# Editing a minibinder against a COMM domain-containing protein

The target was a COMM domain-containing protein from Chrysomelinae.

Target sequence: MMMQDFSPLLQVSDTHTVSKFLHESVDDMIGKRKMTYQNYNSGDMEWTEKDYDTTKKSIQNLYSKSIIEDNFIIDSHLPVDLHEALKNCFQMRKNEIFQALAKDAVLKNGNNLVENIDWKLKWILGSSDLATLREPLLQLSLHCIRKNSEKNEKNIVPVEVDLNQVDQLIMELSKLKEQ

Starting binder: DDDDDDSMVDQLERFLRAFRDNPDDDEALEKYKNMSKSDDDDYSDLAKRVARLAASGKTSSFVVYILFLIFGVVLV

Computed backbone of the complex, before any changes:
């Protein structure tokens, strides 16, 4: 499902039920508590499994995107009540969502601890039009230790950057240290 | 200039500036071989700032990825 779909939430008349679903969707995405369809196919809510899955994923995608862009962004036109419910839950849970996304990114890259950084200079030789010019390419080698139980595994992560990317790195490092 | 006790991050920034200014200056760049993290370095605050930088969308995803690799291990 590539599109946001909050339509099943429009069927819910009780704002407490909407808010509960939003907070439980956050609990699920951050790993605090697993959310199940069984909780939402009985009682006052009679959602199909597709309605449940689509709505949960749409909420989680909205919140992930809003953290990444540091701005609450909805692509759909929604009633004011639902828009505010989504926004309020995001504002209340923002730090928890941020920490979970950051932790997940670390786990996808492995639990690598960078111990030292080394570098090599490479040169890119010219294009077919300008064979006499060369451009520098910097290869950074990130020397990492991955901690597993009682063993330390060493790993080298090579990253190549051109001068434009070097400029961006300098700028962002300066900003990060000033704050 | 903060002398011999510079963190790995400080060394990296100085190296990148030296490289940008003159990538052919072997003598200036050789000082920065094997930029090491000390046991006293704590990057948890910087890692949080990098994640917020990623959320801003103002910087290349590749640059953010590099910064996150460097700082991202101490986010919890």
């Amino acid at each position: 499902m590539m599109m946001q779909d909050f339509s099943p939430l429009l069927q819910v008349s009780d704002t407490h039920t909407v808010s509960k679903f939003l907070h439980e969707s956050v609990d699920d995405m951050i790993g605090k508590r697993k959310m199940t369809y069984q909780n939402y196919n009985s009682g006052d809510m009679e959602w199909t499994e597709k309605d449940y899955d689509t709505t949960k994923k749409s909420i989680q995608n909205l919140y992930s995107k809003s953290i990444i862009e540091d701005n609450f962004i909805i692509d759909s036109h929604l009633p004011v009540d639902l828009h505010e419910a989504l926004k309020n839950c995001f504002q209340m849970r923002k730090n928890e969502i941020f920490q979970a996304l950051a932790k997940d990114a670390v786990l996808k890259n492995g639990n690598n601890l960078v111990e030292n950084i080394d570098w090599k200079l490479k040169w890119i030789l010219g294009s077919s039009d300008l064979a006499t010019l060369r451009e520098p390419l910097l290869q950074l080698s990130l020397h990492c230790i991955r901690k597993n139980s009682e063993k330390n595994e060493k790993n080298i992560v090579p990253v190549e950057v051109d001068l434009n990317q070097v400029d961006q790195l300098i700028m962002e490092l300066s900003k990060l240290k000033e704050q | 200039d903060d002398d011999d006790d510079d963190s790995m991050v400080d060394q990296l920034e100085r190296f990148l500036r030296a490289f940008r200014d003159n990538p052919d200056d072997d003598e200036a760049l050789e000082k920065y071989k094997n930029m090491s993290k000390s046991d006293d370095d704590d990057y948890s605050d910087l890692a949080k700032r990098v994640a917020r930088l990623a959320a801003s969308g103002k910087t290349s995803s590749f640059v953010v990825y590099i910064l996150f690799l460097i700082f991202g291990v101490v986010l919890v």

All structures and changes in binding described here were computed, and none was checked by experiment.

## Round 1: p.Leu12Glu

We began in the binder's first helix, where Leu12 rested against the target's Ile117 and Leu173. Glutamate here was predicted to destabilize the complex severely, and the edit was dropped. The variant could not be placed reliably, but burying a charge between greasy side chains was probably costly.

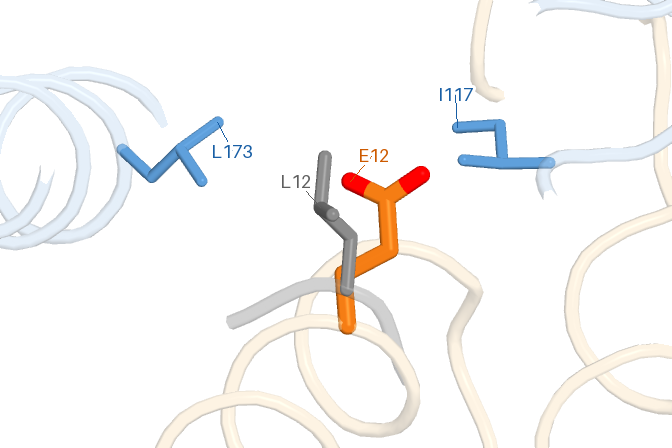
Binder edit p.Leu12Glu, laid onto the earlier pose near Ile117 and Leu173, with the old side chain gray, the new one orange and target residues blue. Here and below, any dashes link polar atoms that lie close in one sampled model; the text goes by what most predictions agree on, which may be fewer bonds.

## Round 2: p.Leu29Val and p.Phe68Leu

Binder Leu29 touched the target's Trp119, while Phe68 met its Ala105 and Val106. The pair was expected to leave affinity about the same and was not kept. Val29 still reached Trp119 and Leu68 held on to Val106, so smaller hydrophobic residues seemed sufficient.

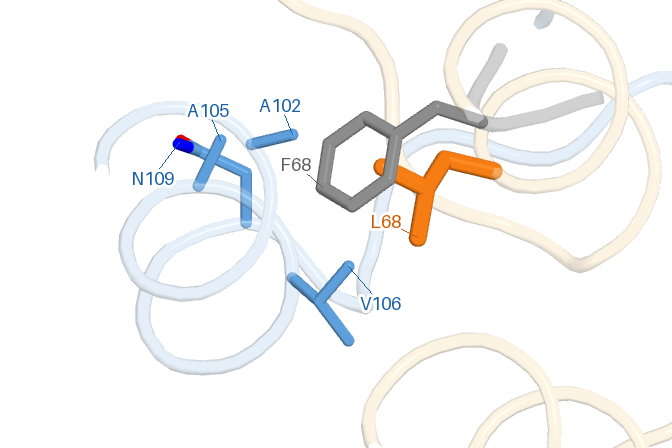
Edit p.Phe68Leu with target Ala102, Ala105, Val106 and Asn109.

## Round 3: p.Arg49Lys

Binder Arg49 lay against target Leu176 and Gln179, hydrogen-bonding to their backbones. Predicted stability hardly moved, so arginine stayed. Lysine kept the packing and the bond to Leu176, suggesting that the bond to Gln179 was dispensable.

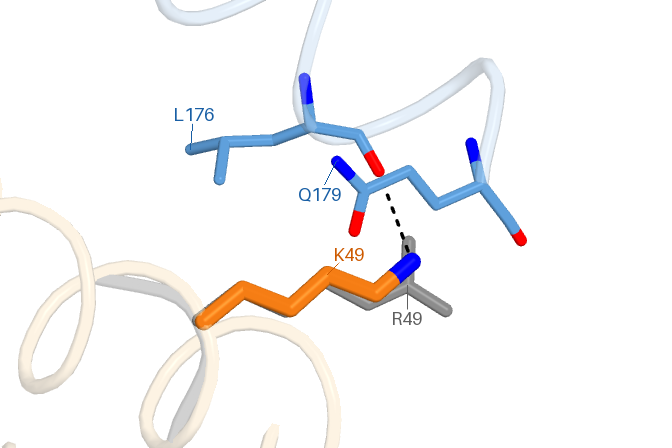
Edit p.Arg49Lys with target Leu176 and Gln179, the old binder laid onto the new pose.

## Round 4: p.Ala54Ser and p.Ser60Asn

Binder Ala54 had no lasting target contact, and Ser60 only grazed target Gln168. No real change in affinity was expected, and neither edit was retained. The new residues remained just as peripheral, which probably explained the indifference.

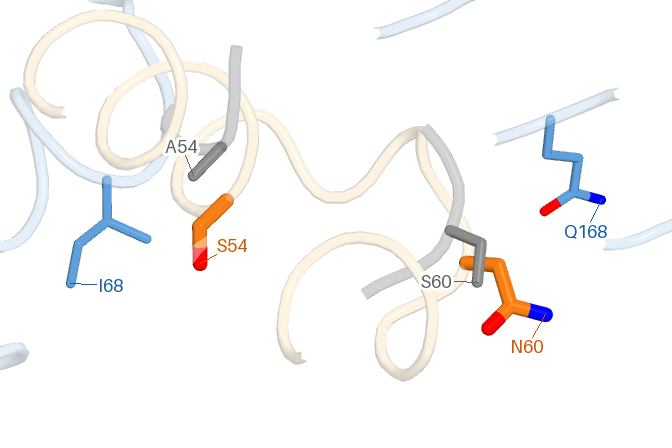
Edits p.Ala54Ser and p.Ser60Asn with target Ile68 and Gln168.

## Round 5: p.Phe62Tyr

In the binder's fourth helix, Phe62 sat against target Val159, Val161 and Gln165. This edit was predicted to stabilize the complex, and the variant became the running best. Tyr62 gave up the valines, stayed against Gln165 and hydrogen-bonded to the backbone of target Glu160. Its hydroxyl plausibly added a polar anchor while preserving the aromatic ring.

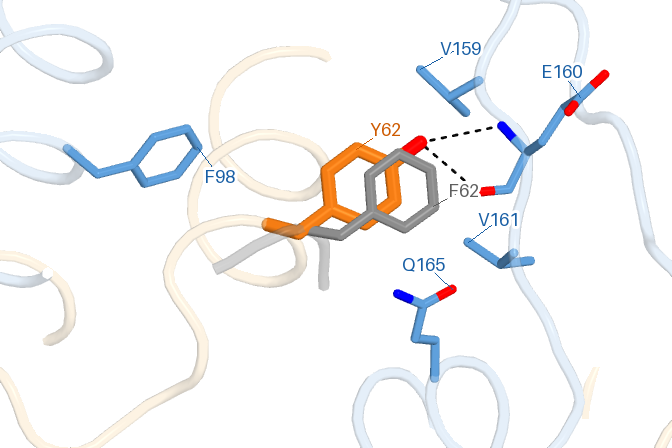
Edit p.Phe62Tyr with target Phe98, Val159, Glu160, Val161 and Gln165.

## Round 6: p.Arg20Met and p.Val74Thr

Binder Arg20 formed a salt bridge with target Asp167 and touched Ile170; Val74 brushed target Asn112. Expected affinity was essentially unchanged, and the running best stood. Met20 nestled against target Leu163, Val166 and Ile170, while Thr74 made no stable contact. Hydrophobic packing may have compensated for the lost salt bridge.

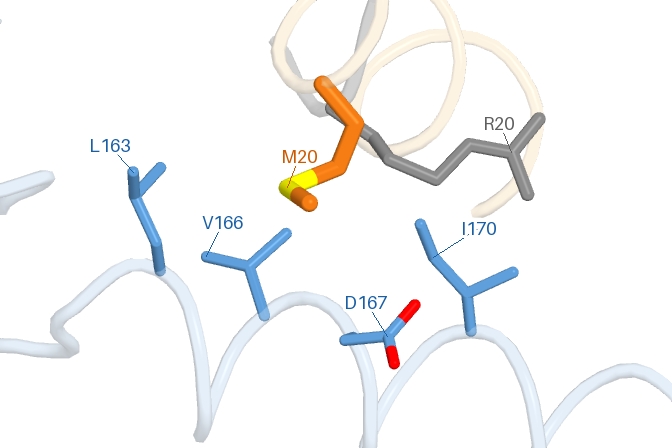
Edit p.Arg20Met with target Leu163, Val166, Asp167 and Ile170.

## Round 7: p.Lys37Arg

Binder Lys37 lay along target Glu115, their backbones hydrogen-bonded. The swap was predicted to be neutral and was set aside. Arginine also reached target Leu113 but preserved the backbone bond, which either side chain could presumably support.

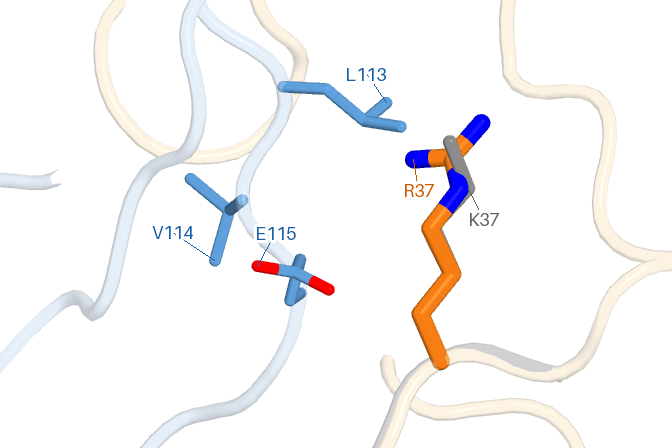
Edit p.Lys37Arg with target Leu113, Val114 and Glu115.

## Round 8: p.Tyr32Ile

Binder Tyr32 used its backbone to hydrogen-bond with target Trp119. Isoleucine was expected to reduce affinity, so tyrosine remained. The bond survived, although neighboring binder Lys33 lost its hold on Trp119. The contacts offered no firm explanation; perhaps the branched side chain suited the loop's shape less well.

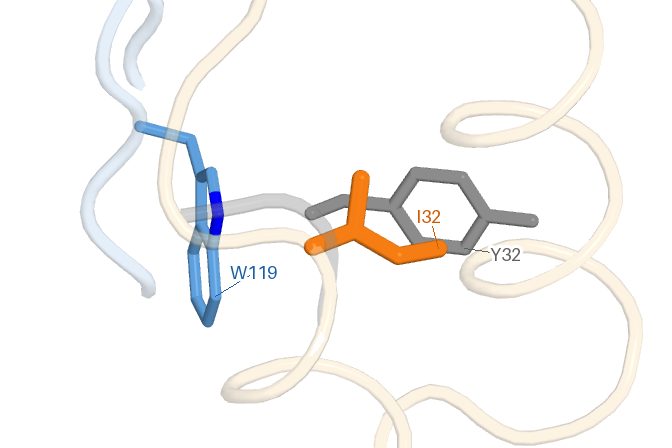
Edit p.Tyr32Ile with target Trp119.

## Round 9: p.Leu46Ile and p.Phe68Ala

In the running best, binder Leu46 touched target Leu176, and Phe68 touched target Lys103. Together the edits were expected to enhance affinity, and both joined Tyr62 in a new running best.

Ile46 still met Leu176, and Ala68 lay against target Val106. Binder Tyr62 gained contact with target Gln99 and Ala102, and binder Tyr65 with Lys103. Removing a bulky ring may have let the fourth helix settle, but neither edit could be credited alone.

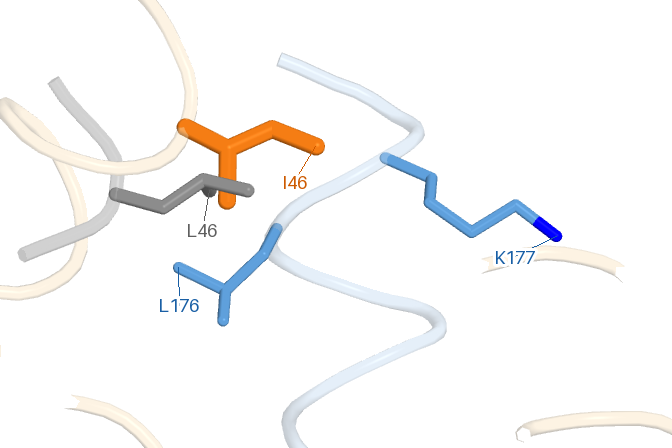
Edit p.Leu46Ile with target Leu176 and Lys177.

## Round 10: p.Asn34His and p.Met35Ile

Binder Asn34 hydrogen-bonded to target Asn116 and Asp118, while Met35 leaned on target Ile117 and paired with its backbone. The complex was predicted to be about as stable as before, and the pair went no further. His34 lost steady contact and binder Lys33 again let go of target Trp119, but Ile35 preserved the interactions with Ile117. That pairing may have been enough to hold the loop.

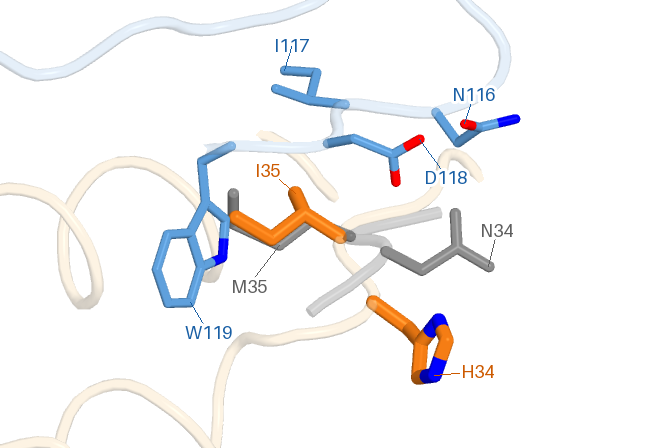
Edits p.Asn34His and p.Met35Ile with target Asn116, Ile117, Asp118 and Trp119.

## Round 11: p.Lys33Leu and p.Ser36Asn

Binder Lys33 rested on target Trp119 and bonded to its backbone; Ser36 skimmed target Glu115 and Asn116. With expected affinity little altered, both edits were left behind. Leu33 kept the packing without the bond, and Asn36 gained a hydrogen bond to Asn116, possibly an even trade.

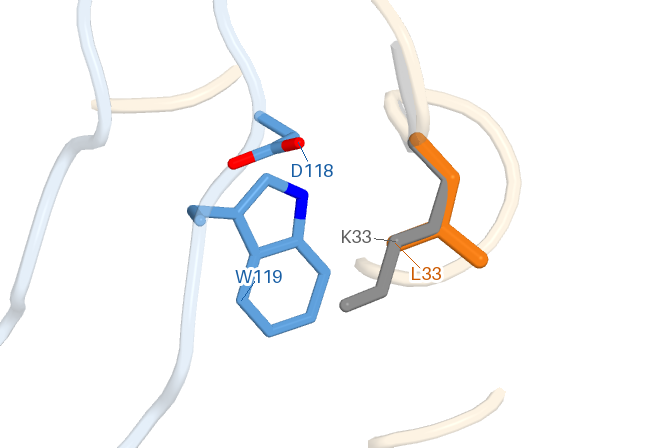
Edit p.Lys33Leu with target Asp118 and Trp119.

## Round 12: p.Met35Ile and p.Tyr62Arg

Binder Met35 adjoined target Ile117. Tyr62 by now touched target Phe98, Gln99, Ala102, Glu160 and Gln165, besides bonding to the Glu160 backbone. The combination was predicted to destabilize the complex and was discarded.

Both new residues kept their hydrogen bonds but lost their packing. Since Ile35 had been tolerated in round 10, Arg62 was the likelier cause, suggesting that the bond to Glu160 was insufficient without the ring.

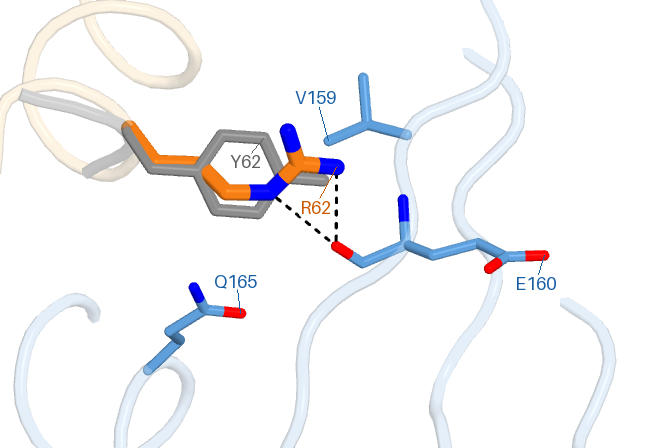
Edit p.Tyr62Arg with target Val159, Glu160 and Gln165, the old binder laid onto the new pose.

## Round 13: p.Arg49Leu and p.Arg52Ala

Binder Arg49 touched target Leu176 and Gln179 and bonded to the Leu176 backbone; Arg52 just reached Gln179. Removing both charges made little difference to predicted stability, and the running best held. Leu49 retained the packing, while Ala52 had no steady partner. As with lysine earlier, a hydrocarbon stretch at position 49 seemed to suffice.

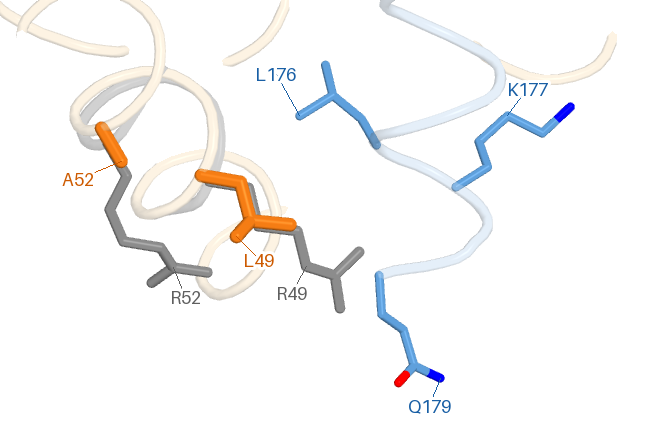
Edits p.Arg49Leu and p.Arg52Ala with target Leu176, Lys177 and Gln179.

## Round 14: p.Tyr62Leu and p.Ile66Glu

Binder Tyr62 was anchored at target Glu160, and Ile66 nestled against target Val159 and Leu169. These edits were expected to reduce affinity sharply and were rejected. The binder shifted, leaving neither new residue in stable contact. Losing the tyrosine and bringing a charge to a hydrophobic patch could each have contributed.

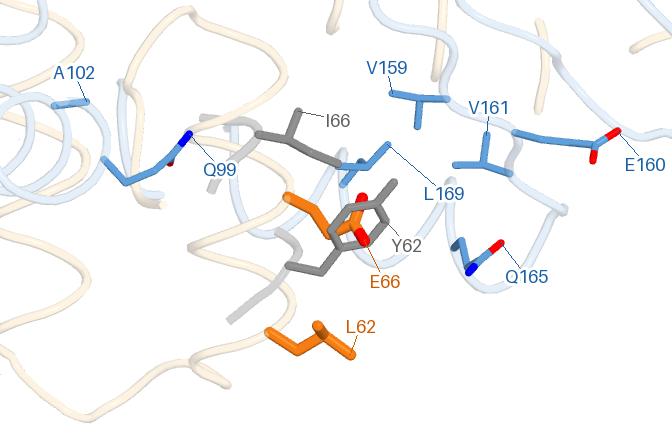
Edits p.Tyr62Leu and p.Ile66Glu with target Gln99, Ala102, Val159, Glu160, Val161, Gln165 and Leu169.

## Round 15: p.Val9Arg and p.Tyr62Pro

Binder Val9 touched target Lys177, while Tyr62 lay between target Phe98 and Gln165. A large destabilization of the complex was predicted, so neither edit survived.

Arg9 bonded to the backbone of target Leu173 but brought positive charge close to Lys177, whose salt bridges with binder Asp10 and Glu13 disappeared. Pro62 scarcely reached Gln165. Repulsion, lost ring contacts and proline's tendency to disturb helices were all plausible causes that this round could not separate.

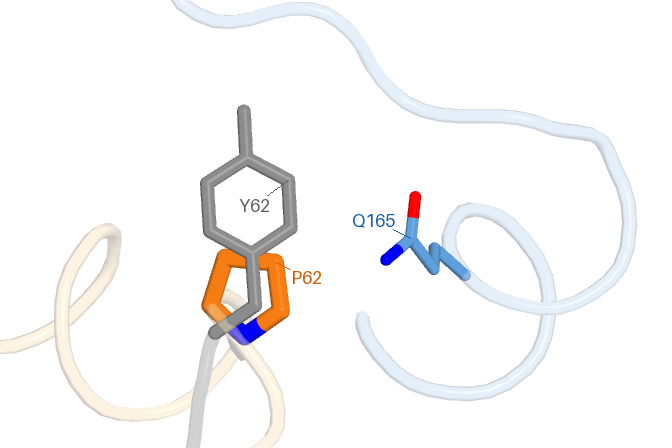
Edit p.Tyr62Pro with target Gln165, the old binder laid onto the new pose.

## Round 16: p.Phe15Leu

Binder Phe15 pressed against target Trp119 and Leu138. Leucine was expected to give similar affinity and was not adopted. It touched only Trp119, while binder Leu12 traded target Ile117 for Leu140. The hydrophobic face apparently could rearrange around a smaller residue.

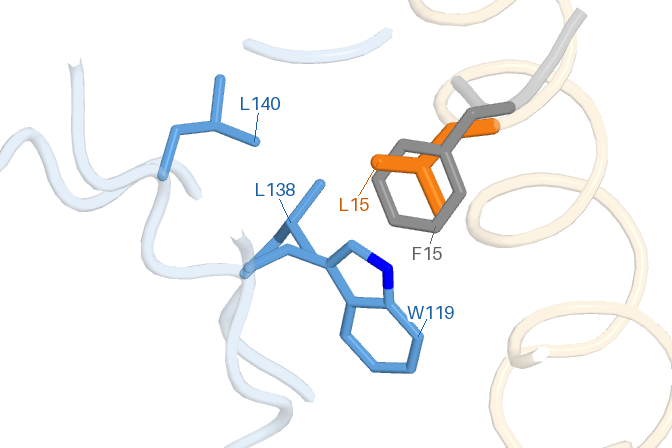
Edit p.Phe15Leu with target Trp119, Leu138 and Leu140.

## Round 17: p.Val63Ile and p.Leu69Glu

Binder Val63 met target Gln168 and Leu169, and Leu69 met target Ala102, Ala105, Val106 and Leu142. Predicted stability stayed roughly level, leaving the running best in place. Ile63 additionally reached target Gln165, while Glu69 touched target Val157 instead of leucine's partners. The contacts did not explain why this charge was tolerated. Some gained in round 9 also vanished, casting doubt on their importance.

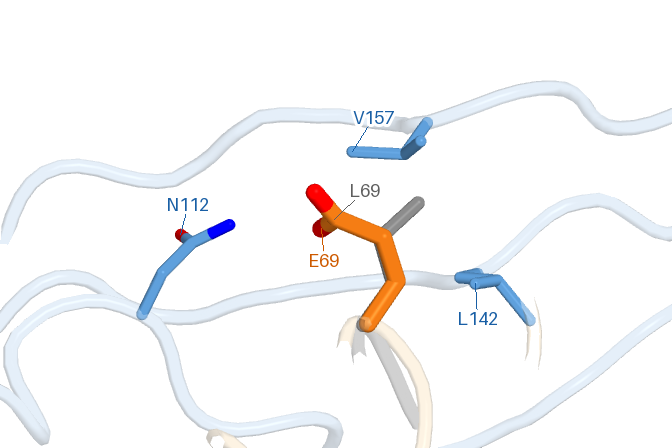
Edit p.Leu69Glu with target Asn112, Leu142 and Val157, the old binder laid onto the new pose.

## What the target wanted

The overall best came from round 9 and carried p.Leu46Ile, p.Phe62Tyr and p.Phe68Ala. It was predicted to form a much more stable complex than the starting binder, with a confidently modelled interface.

Final binder: DDDDDDSMVDQLERFLRAFRDNPDDDEALEKYKNMSKSDDDDYSDIAKRVARLAASGKTSSYVVYILALIFGVVLV

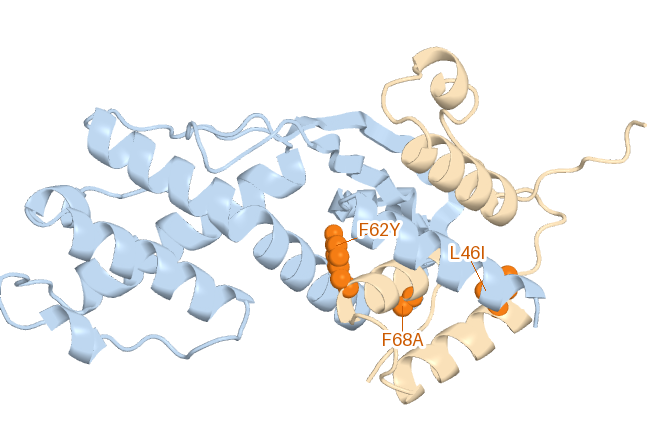
The final complex, with the target pale blue, the binder pale orange and side chains differing from the start as orange spheres.

The predictions favored a broad hydrophobic binder face. Leu12, Phe15, Leu16 and Phe19 covered target residues including Ile117, Trp119, Leu138, Val166 and Leu173, while binder Ile66 and Leu67 met target Leu169. Binder positions 35 and 37 paired with the target's backbone, and that loop preferred tyrosine to isoleucine at 32.

At binder position 62, the predictions favored tyrosine, combining ring packing with a hydrogen bond to target Glu160. They also favored isoleucine at 46 together with alanine at 68, while positions 20, 33, 37 and 49 tolerated alternatives.

They argued against glutamate at binder position 12 and, less conclusively because the edits came in pairs, against replacing Tyr62, putting a charge at 66, or placing arginine at 9 beside the target's Lys177.